Target, odorant-binding protein 28 from Propsilocerus akamusi: MLNNFVILLCIFGSTLAGPPPPECMEGTKTAKKFADCCKFPEVIDSGIFEKCEKDFPKPPMTGLPKGCCMSECVLNTTGILVNKVFDKAAAEKVLTTKLTTDAEKKIMKDALEYCVKESANMKKDFDDMAKGVAPGEVACNMISGFMIGCVHGQIYKNCPADKYSKDVADCVTIKSYVDKCGFLQP

Starting nanobody (VHH, 119 residues), numbered sequentially like the target: QVQLVESGGGLVQAGGSLRLSCAASGSIYIYNDYGWYRQAPGKQRELVATIFSDGETNYADSVKGRFTISRDNAKNTVYLQMNSLKPEDTAVYYCRHIQFGRRPPKFYWGQGTQVTVSS

A model of the two together, with the target as the first chain:
């Protein structure tokens, strides 16, 4: 199962600077509930996430939020990250292989376009995170944490209406929250 | 700008206990992690314990069962309860604080507090 809260707690909050609006201060539980609301197809095998999750609870956090190392593991394992470089073409191929409709493929491709563009605006943030790594520890690849969180947030934001549980009260509340606050913040 | 102030170090006999405190002052993002690191003379700084924003904890194998990390979010303070102290626990202990979930992420070290365990 994809756990968006673990990944989103890496380094990626709102693109907005400053404190969030009070209504956007919900904890990590919102992303887990949203994953139950949007039935977008699973594009990465859950076994990969399970393996990578096991690998990162063992090492103490290396001066970075724990979700970043998990994200790097997942992208390495899928071939999307090669020599610490995010490969957009590989991402498109891997992440659309299991999608069966043109609408789903377009949502994924549009998410990748958006997030690659946003990642270029994040270079200083990635460099600053690398400087925060404690002595003797190794930085996890920051773009991996960003890209997984950003892409998943875009998929949630653009969840197809026929895949969204709009008859579930919690899901209506979550959708309103995501539209207002951006998924990357809780 | 956040300041980290460690306290609670000192000299203690083997088998004794100490409690370290690290108080963070200033503007703090809601999502933030604390860690305790230590550095013995002539050795590299090493991670001792971490407490994450969600309350989950992690410990170095050398201190499991003897040390307990905790936090008081109302006071923006992290604690390290050190029990059954051994001479090999002698080191300067450093508080580390990481703030995230907002841009830019922020990283801080305390100035350190000496812990000396006599045999």
């Amino acid at each position: 199962m994809l756990n968006n809260f673990v990944i989103l707690l890496c380094i990626f909050g709102s693109t907005l600077a400053g404190p969030p609006p009070p209504e956007c201060m919900e904890g990590t539980k919102t992303a887990k509930k949203f994953a139950d609301c949007c039935k977008f197809p699973e594009v990465i095998d859950s076994g990969i996430f399970e393996k990578c999750e096991k690998d990162f609870p063992k090492p103490p956090m290396t001066g970075l939020p724990k979700g970043c190392c998990m994200s790097e593991c997942v992208l390495n394992t899928t071939g999307i990250l090669v020599n610490k470089v995010f490969d957009k073409a590989a991402a498109e191929k891997v992440l659309t292989t299991k999608l069966t409709t043109d609408a789903e493929k377009k949502i994924m491709k549009d998410a990748l376009e958006y997030c690659v563009k946003e990642s270029a605006n994040m270079k200083k943030d990635f460099d600053d995170m690398a400087k925060g790594v404690a002595p003797g520890e190794v930085a996890c690849n920051m773009i991996s944490g960003f890209m997984i969180g950003c892409v998943h947030g875009q998929i949630y934001k653009n969840c197809p209406a026929d895949k969204y549980s709009k008859d579930v009260a919690d899901c209506v509340t979550i959708k309103s929250y995501v539209d207002k606050c951006g998924f990357l913040q809780p | 700008q956040v300041q980290l102030v460690e306290s609670g170090g000192g000299l203690v006999q083997a088998g004794g206990s100490l409690r370290l405190s690290c108080a963070a002052s200033g503007s703090i993002y809601i999502y933030n992690d604390y860690g305790w690191y230590r550095q013995a003379p002539g050795k590299q700084r090493e991670l001792v314990a971490t407490i994450f924003s969600d309350g989950e904890t992690n410990y170095a194998d050398s201190v499991k069962g003897r040390f307990t990390i905790s936090r008081d979010n109302a006071k923006n303070t992290v604690y390290l309860q050190m029990n059954s102290l051994k001479p090999e626990d002698t080191a300067v202990y450093y508080c580390r604080h990481i703030q995230f979930g907002r841009r830019p992420p922020k990283f801080y070290w305390g100035q350190g507090t000496q812990v000396t365990v006599s045999s």

The site spanned the target's N-terminal segment, the loop around Pro59 to Pro65, the helix and loop from Asn121 to Glu137, and the C-terminus. The nanobody met it with all three CDRs and part of its framework. All structures and effects on binding were predicted by computer, not measured. Each variant was built on, and compared with, the current lead, initially the starting nanobody. Mutations always refer to the nanobody.

Tyr31→Phe + Pro105→Val + Phe107→Met was predicted to leave the stability of the complex about unchanged. In CDR1, the ring at position 31 moved from the target's Pro186 to Leu184 and Gln185. In CDR3, Val105 kept the proline's contact with target Met129 and added Ile11 and Phe12, while Met107 lay against Met129 and Gly132 as phenylalanine had. The extra contacts brought no net gain, and the starting nanobody remained the lead.

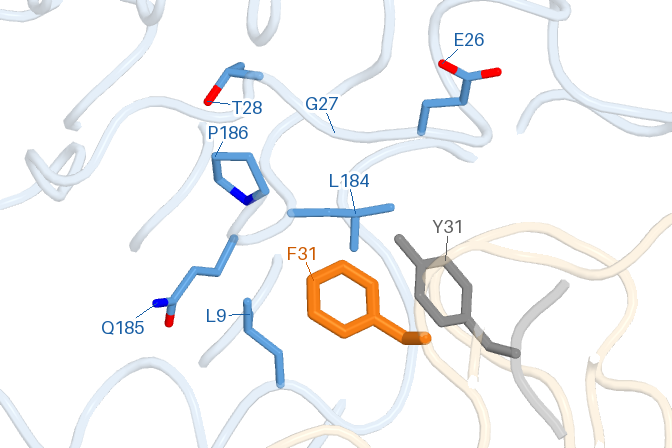
Tyr31→Phe near target Leu184, Gln185 and Pro186, with the old side chain in gray, the new one in orange and target residues in blue. Here and below, any dashes link polar atoms that lie close in one sampled model; a bond that most other predictions lack is treated as absent in the text.

Arg96→Thr + Phe100→Asp + Phe107→Thr, all in CDR3, was predicted to destabilize the complex severely, and the variant could not be placed reliably on the target. Arg96 had donated a hydrogen bond to the backbone of target Gly132, Phe100 had rested on Ile11 and Pro65, and Phe107 on Met129 and Gly132. Shortening the arginine and putting small polar groups against nonpolar surfaces could each have contributed.

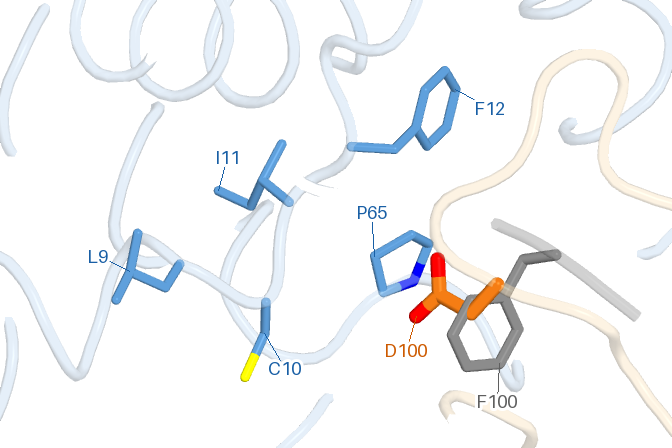
Phe100→Asp beside target Leu9 to Phe12 and Pro65.

Pro105→Glu was predicted to destabilize the complex, leaving the binding mode uncertain. The proline had sat against target Met129, about a helical turn from Asp125. A carboxylate probably suited neither the nonpolar methionine nor the nearby negative charge.

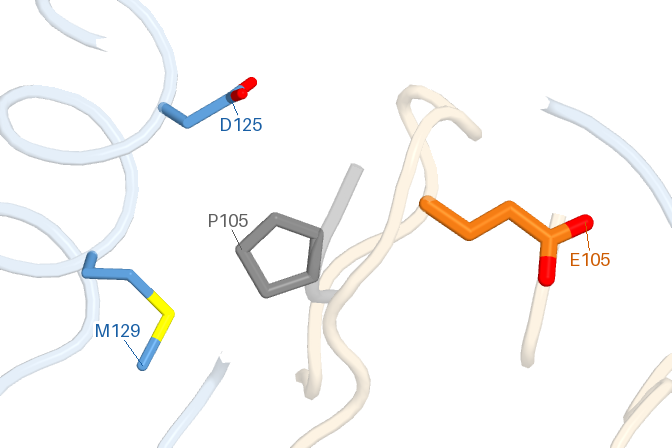
Pro105→Glu, laid onto the earlier design's pose, with target Asp125 and Met129.

For Arg96→Trp, a large destabilization was predicted, and no dependable arrangement of the complex emerged. Arginine's long, flexible side chain had reached the backbone of target Gly132. A rigid, uncharged indole presumably could not reproduce that hydrogen bond in the same space.

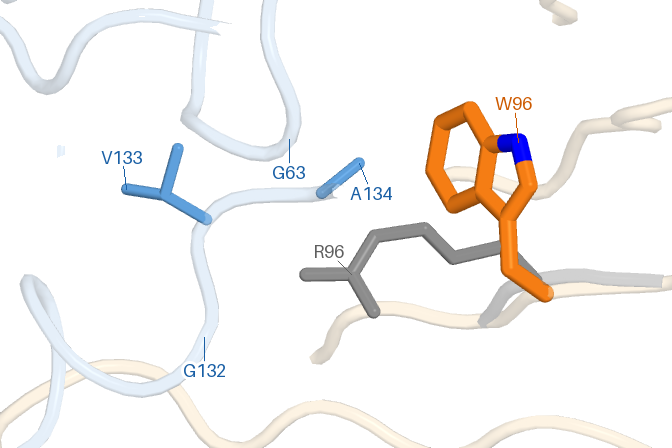
Arg96→Trp, laid onto the earlier design's pose, with target Gly63 and Gly132 to Ala134.

Tyr31→Val + Arg96→Asn + Arg102→Tyr was predicted to make the complex less stable, with no trustworthy model of the interface. It removed the ring that met target Pro186, the arginine bonded to Gly132, and a second CDR3 arginine that had lain on Pro20 and hydrogen-bonded to the Gly18 backbone. Losing Arg96 may have been enough, but the effects could not be separated.

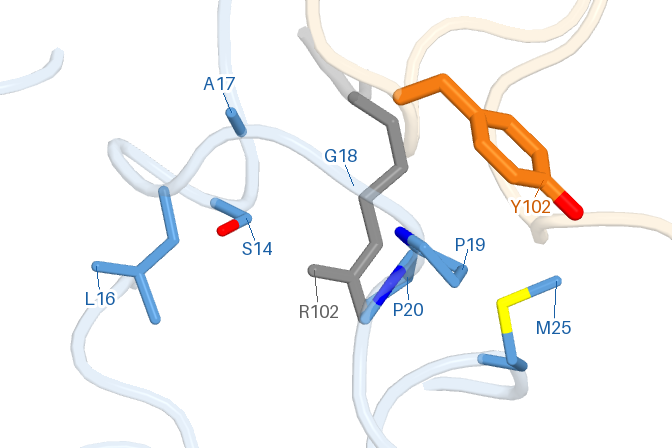
Arg102→Tyr beside target Ser14, Leu16 to Pro20 and Met25.

Tyr31→Thr + Asn58→Tyr + Phe100→Tyr had essentially no predicted effect on stability and was not kept. Thr31 only grazed target Gln185, and Tyr100 only brushed Ile11, without phenylalanine's packing on Pro65. In CDR2, Tyr58 gave up a hydrogen bond to the backbone of target Pro59 but lay against both Pro59 and Pro60. The nanobody's Arg102 and Arg103 also lost hydrogen bonds to the target backbone. Aromatic packing on the prolines may have compensated, though the contacts did not clearly explain the tie.

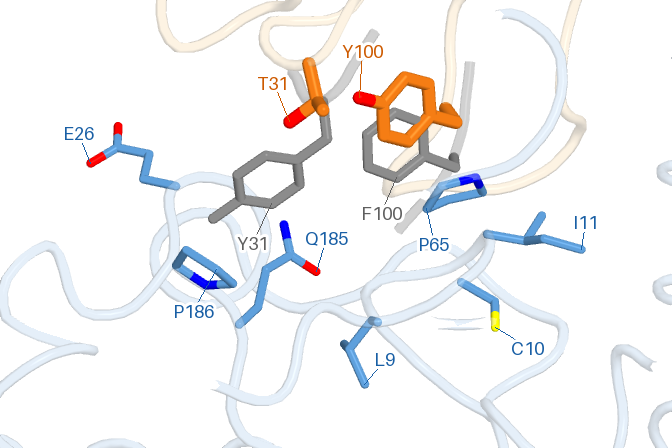
Tyr31→Thr and Phe100→Tyr, with target Leu9 to Ile11, Pro65, Gln185 and Pro186.

Gly101→Glu was predicted to destabilize the complex, and its docking became ambiguous. This CDR3 glycine had only light contact with target Ile11 and Ser14. Glycine permits close approaches and backbone angles that other residues do not, so the cost may have come from having a side chain there at all.

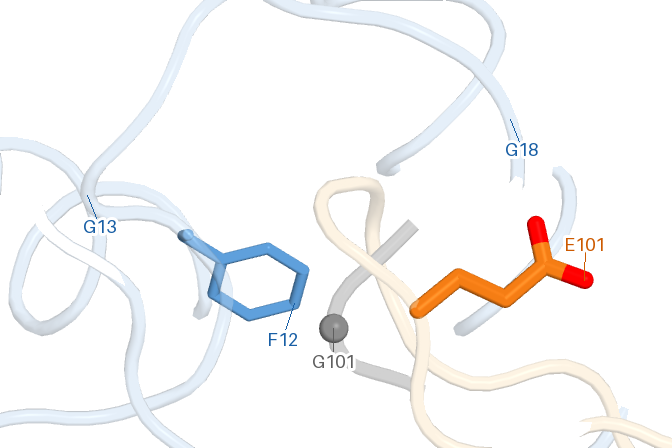
Gly101→Glu near target Phe12, Gly13 and Gly18.

Pro105→Ala was predicted to stabilize the complex. Where proline had touched target Met129, alanine touched Phe12. The gain came even though the nanobody's Glu56 now lay near the like-charged target Glu53. Removing the proline ring may have let CDR3 settle against the N-terminal segment, while a methyl group kept the position nonpolar, as glutamate had not. This variant became the current lead.

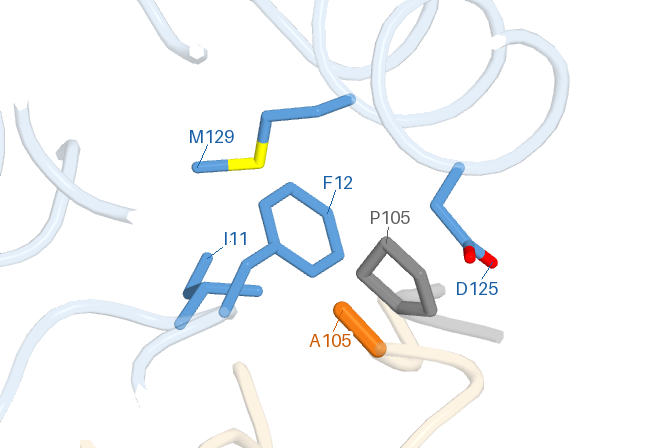
Pro105→Ala among target Ile11, Phe12, Asp125 and Met129.

A sharp loss of stability was predicted for Asp33→Arg + Arg103→Ser + Phe107→Asn, whose position on the target was unresolved. Asp33 in CDR1 had scarcely reached target Pro65, but Arg103 had been heavily engaged. It formed a salt bridge with target Asp125, hydrogen-bonded to the Asn121 backbone, packed against Thr15, Ala17 and Met122, and paired its main chain with Leu16 and Gly18. Serine was too short to replace those side-chain contacts, and Asn107 offered an amide to the nonpolar Met129. Either could have been costly.

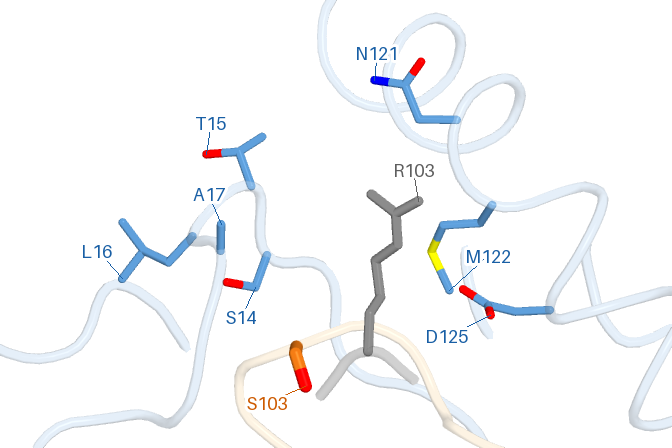
Arg103→Ser with target Ser14 to Ala17, Asn121, Met122 and Asp125.

Arg103→Val on its own was predicted to destabilize the complex. The salt bridge and hydrogen bonds disappeared, leaving valine in glancing contact with target Phe12 and Gly18. The nanobody's Pro104 moved against target Asp125, and its Tyr31 lost both packing and a hydrogen bond with target Gln185. Position 103 appeared to need length and positive charge to link the target's N-terminal segment and helix.

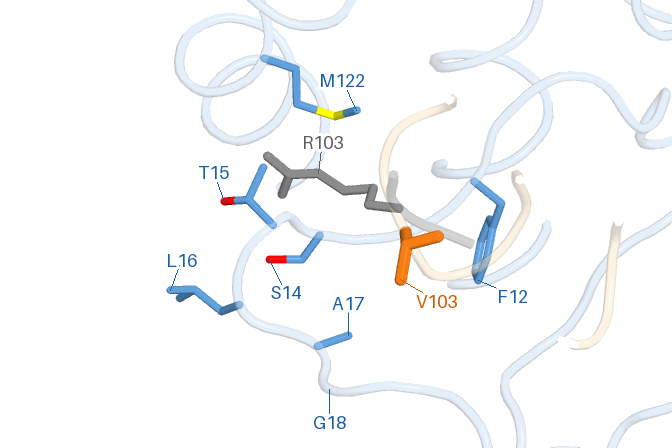
Arg103→Val with target Phe12, Ser14 to Gly18 and Met122.

Ile28→Ser + Tyr31→Arg + Phe107→Pro was predicted to destabilize the complex greatly and yielded no credible bound structure. Ile28 in CDR1 had been marginal, just reaching target Met25. Tyr31, however, had packed against target Leu9, Leu184 and Gln185 and bonded to the Gln185 backbone. Arginine brought a charge to those leucines, while Pro107 probably left Met129 uncovered and constrained CDR3. No single mutation could be blamed.

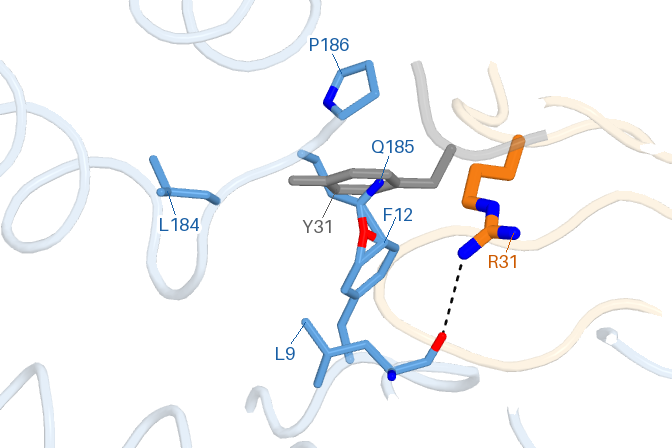
Tyr31→Arg near target Leu9, Phe12 and Leu184 to Pro186.

With Phe107→Leu, the complex was predicted to become more stable. Leucine retained the contacts with target Met129 and Gly132, and the framework residue Trp109 gained packing and a backbone hydrogen bond at Gly132. The nanobody's Glu56 was no longer close to target Glu53, although Arg103 lost contact with target Thr15. A smaller hydrophobic side chain plausibly allowed a closer approach to the end of the helix. The mutation joined Ala105 in the current lead.

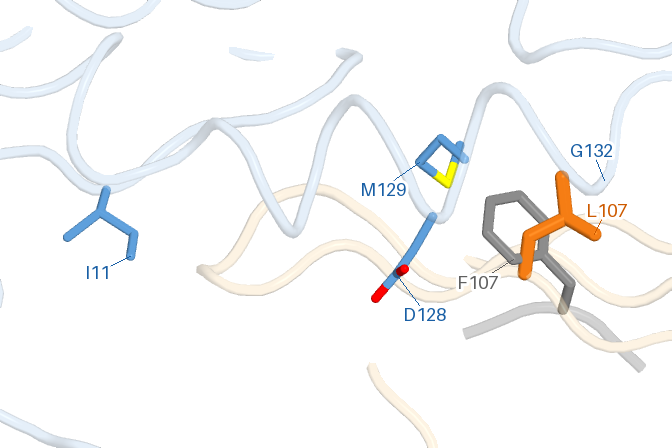
Phe107→Leu with target Ile11, Asp128, Met129 and Gly132.

Arg96→His was predicted to be strongly destabilizing, and no well-defined complex was obtained. In the current lead, Arg96 hydrogen-bonded to the backbones of target Gly63 and Gly132 and formed a salt bridge with Glu137, tying two parts of the site together. Histidine, shorter and mostly neutral, was unlikely to reach all three partners.

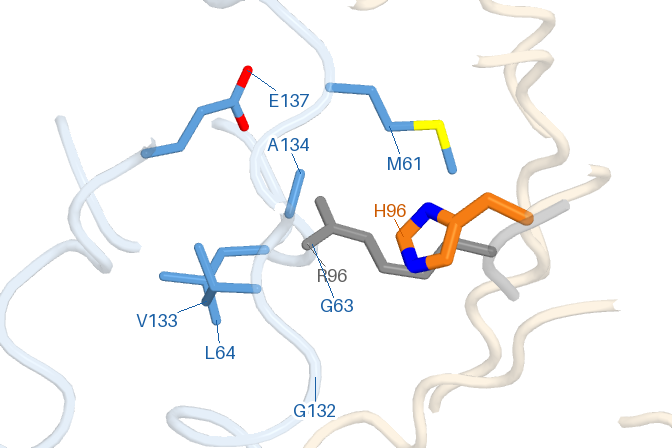
Arg96→His among target Met61, Gly63, Leu64, Gly132 to Ala134 and Glu137.

Tyr31→Thr + Thr50→Asn + Leu107→Phe was predicted to destabilize the complex. Thr31 traded tyrosine's packing on target Gln185 and Pro186 for faint contact with Leu9 and Pro186, while Asn50 in CDR2 sat more firmly against Gly63. Phe107 added target Leu64, and Arg103 regained Thr15, but Trp109 lost its hold on Gly132. Since Thr31 had been tolerated in an earlier combination, undoing the leucine mutation was a likely contributor.

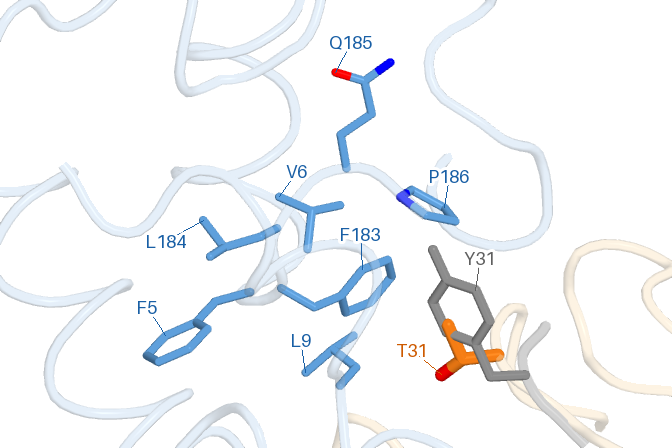
Tyr31→Thr near target Phe5, Val6, Leu9 and Phe183 to Pro186.

Lower stability was predicted for Glu56→Trp in CDR2. Glutamate's salt bridge with target Lys66 gave way to loose contact with the target's Phe56, Pro57 and Lys66. The framework residue Leu47 shifted from target Pro60 to Met61, and Trp109 lost its bond to Gly132 and its packing on Ala134. The indole apparently buried too little surface to repay the lost charge pair.

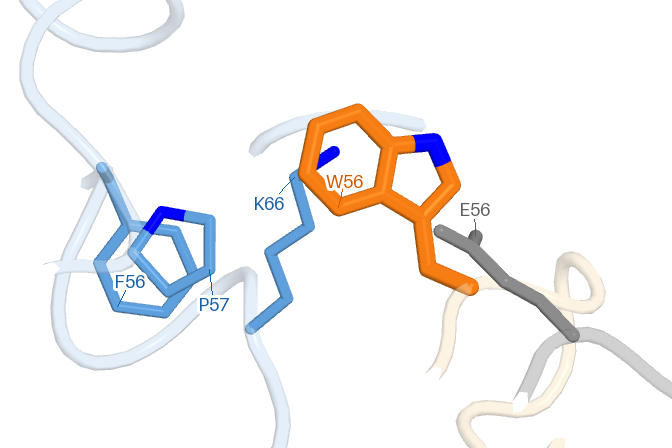
Glu56→Trp beside target Phe56, Pro57 and Lys66.

Ser27→Asp + Asp33→Leu + Phe100→Leu was predicted to destabilize the complex. Leu33 packed against target Leu64 and Pro65, and Leu100 against Ile11 and Pro65, but Asp27 in CDR1 loosened serine's contact with Pro19. In CDR2, Phe52 lost its packing on target Lys66 and Asp54 its salt bridge to that lysine, while Leu47 moved from target Pro60 to Gly63. The added hydrophobic contact may not have covered these losses.

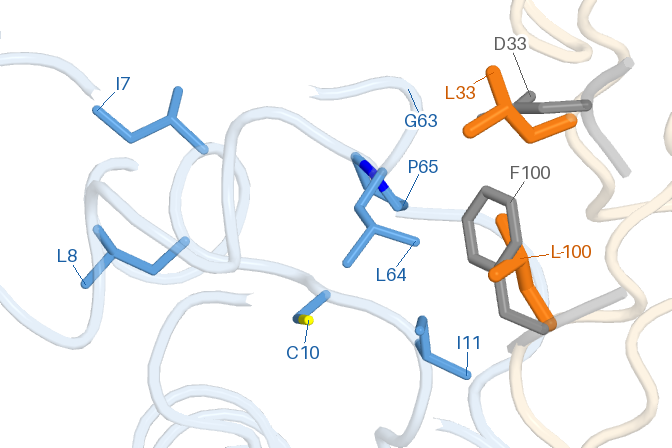
Phe100→Leu and Asp33→Leu with target Ile7, Leu8, Cys10, Ile11 and Gly63 to Pro65.

Phe52→Gln + Lys106→Arg + Leu107→Met was predicted to stabilize the complex. Met107 kept target Met129 and Gly132 and extended to Leu64, while Arg106 only skimmed Asp128 and Met129. Gln52 gave up packing on target Pro59 and Lys66, and the nanobody's Asp54 lost its salt bridge to Lys66, so that pair was evidently dispensable. Methionine's flexible reach was a plausible benefit, but it was never tested alone and had brought no net gain in an earlier combination. All three mutations entered the current lead.

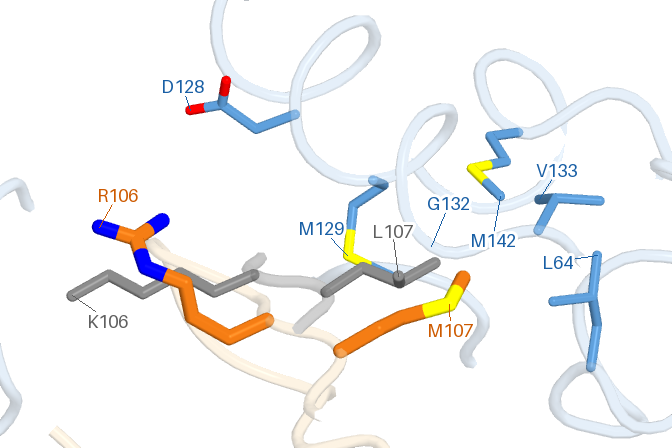
Leu107→Met and Lys106→Arg with target Leu64, Asp128, Met129, Gly132, Val133 and Met142.

Gly101→Ser was predicted to destabilize the complex substantially. Its main-chain hydrogen bond moved from target Ile11 to Phe12, and the nanobody's Tyr29, Arg102 and Pro104 gained contacts with target Met25, Cys181 and Asp125, respectively. Those gains did not explain the loss. As with glutamate, a side chain here may have disturbed the fit of CDR3 against the N-terminal segment.

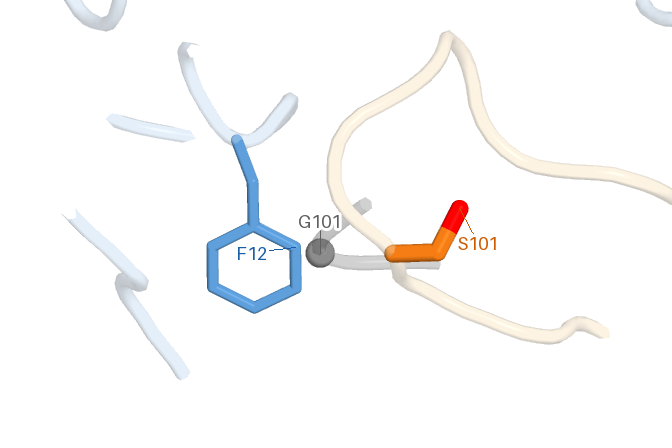
Gly101→Ser beside target Phe12, with the old nanobody laid onto the new pose.

The best design overall carried Phe52→Gln + Pro105→Ala + Lys106→Arg + Phe107→Met. It was predicted to form a far more stable complex than the starting nanobody, although confidence in its modelled interface was only moderate.

Final nanobody: QVQLVESGGGLVQAGGSLRLSCAASGSIYIYNDYGWYRQAPGKQRELVATIQSDGETNYADSVKGRFTISRDNAKNTVYLQMNSLKPEDTAVYYCRHIQFGRRPARMYWGQGTQVTVSS

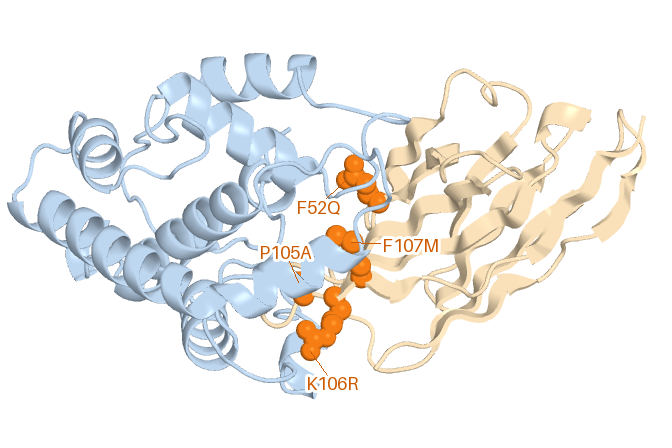
The whole final complex, with the target in pale blue, the nanobody in pale orange and side chains that differ from the start as orange spheres.

For this target, the predictions favored an interface carried by CDR3, with Arg96 reaching the target's Gly63, Gly132 and Glu137, Arg103 paired with Asp125, and glycine at 101 against the N-terminal segment. They preferred small, nonpolar alanine at 105 and an aliphatic hydrophobe at 107 over target Met129, either leucine or, in combination, methionine. Outside CDR3, they favored Glu56 opposite target Lys66. Tyr31, Phe100 and the framework residues Tyr37, Leu47 and Trp109 supplied further packing, though none was tested alone. The predictions argued against replacing Arg96, Arg103 or Glu56, adding a side chain at 101, or placing an acid at 105, and, less directly, against polar residues or proline at 107.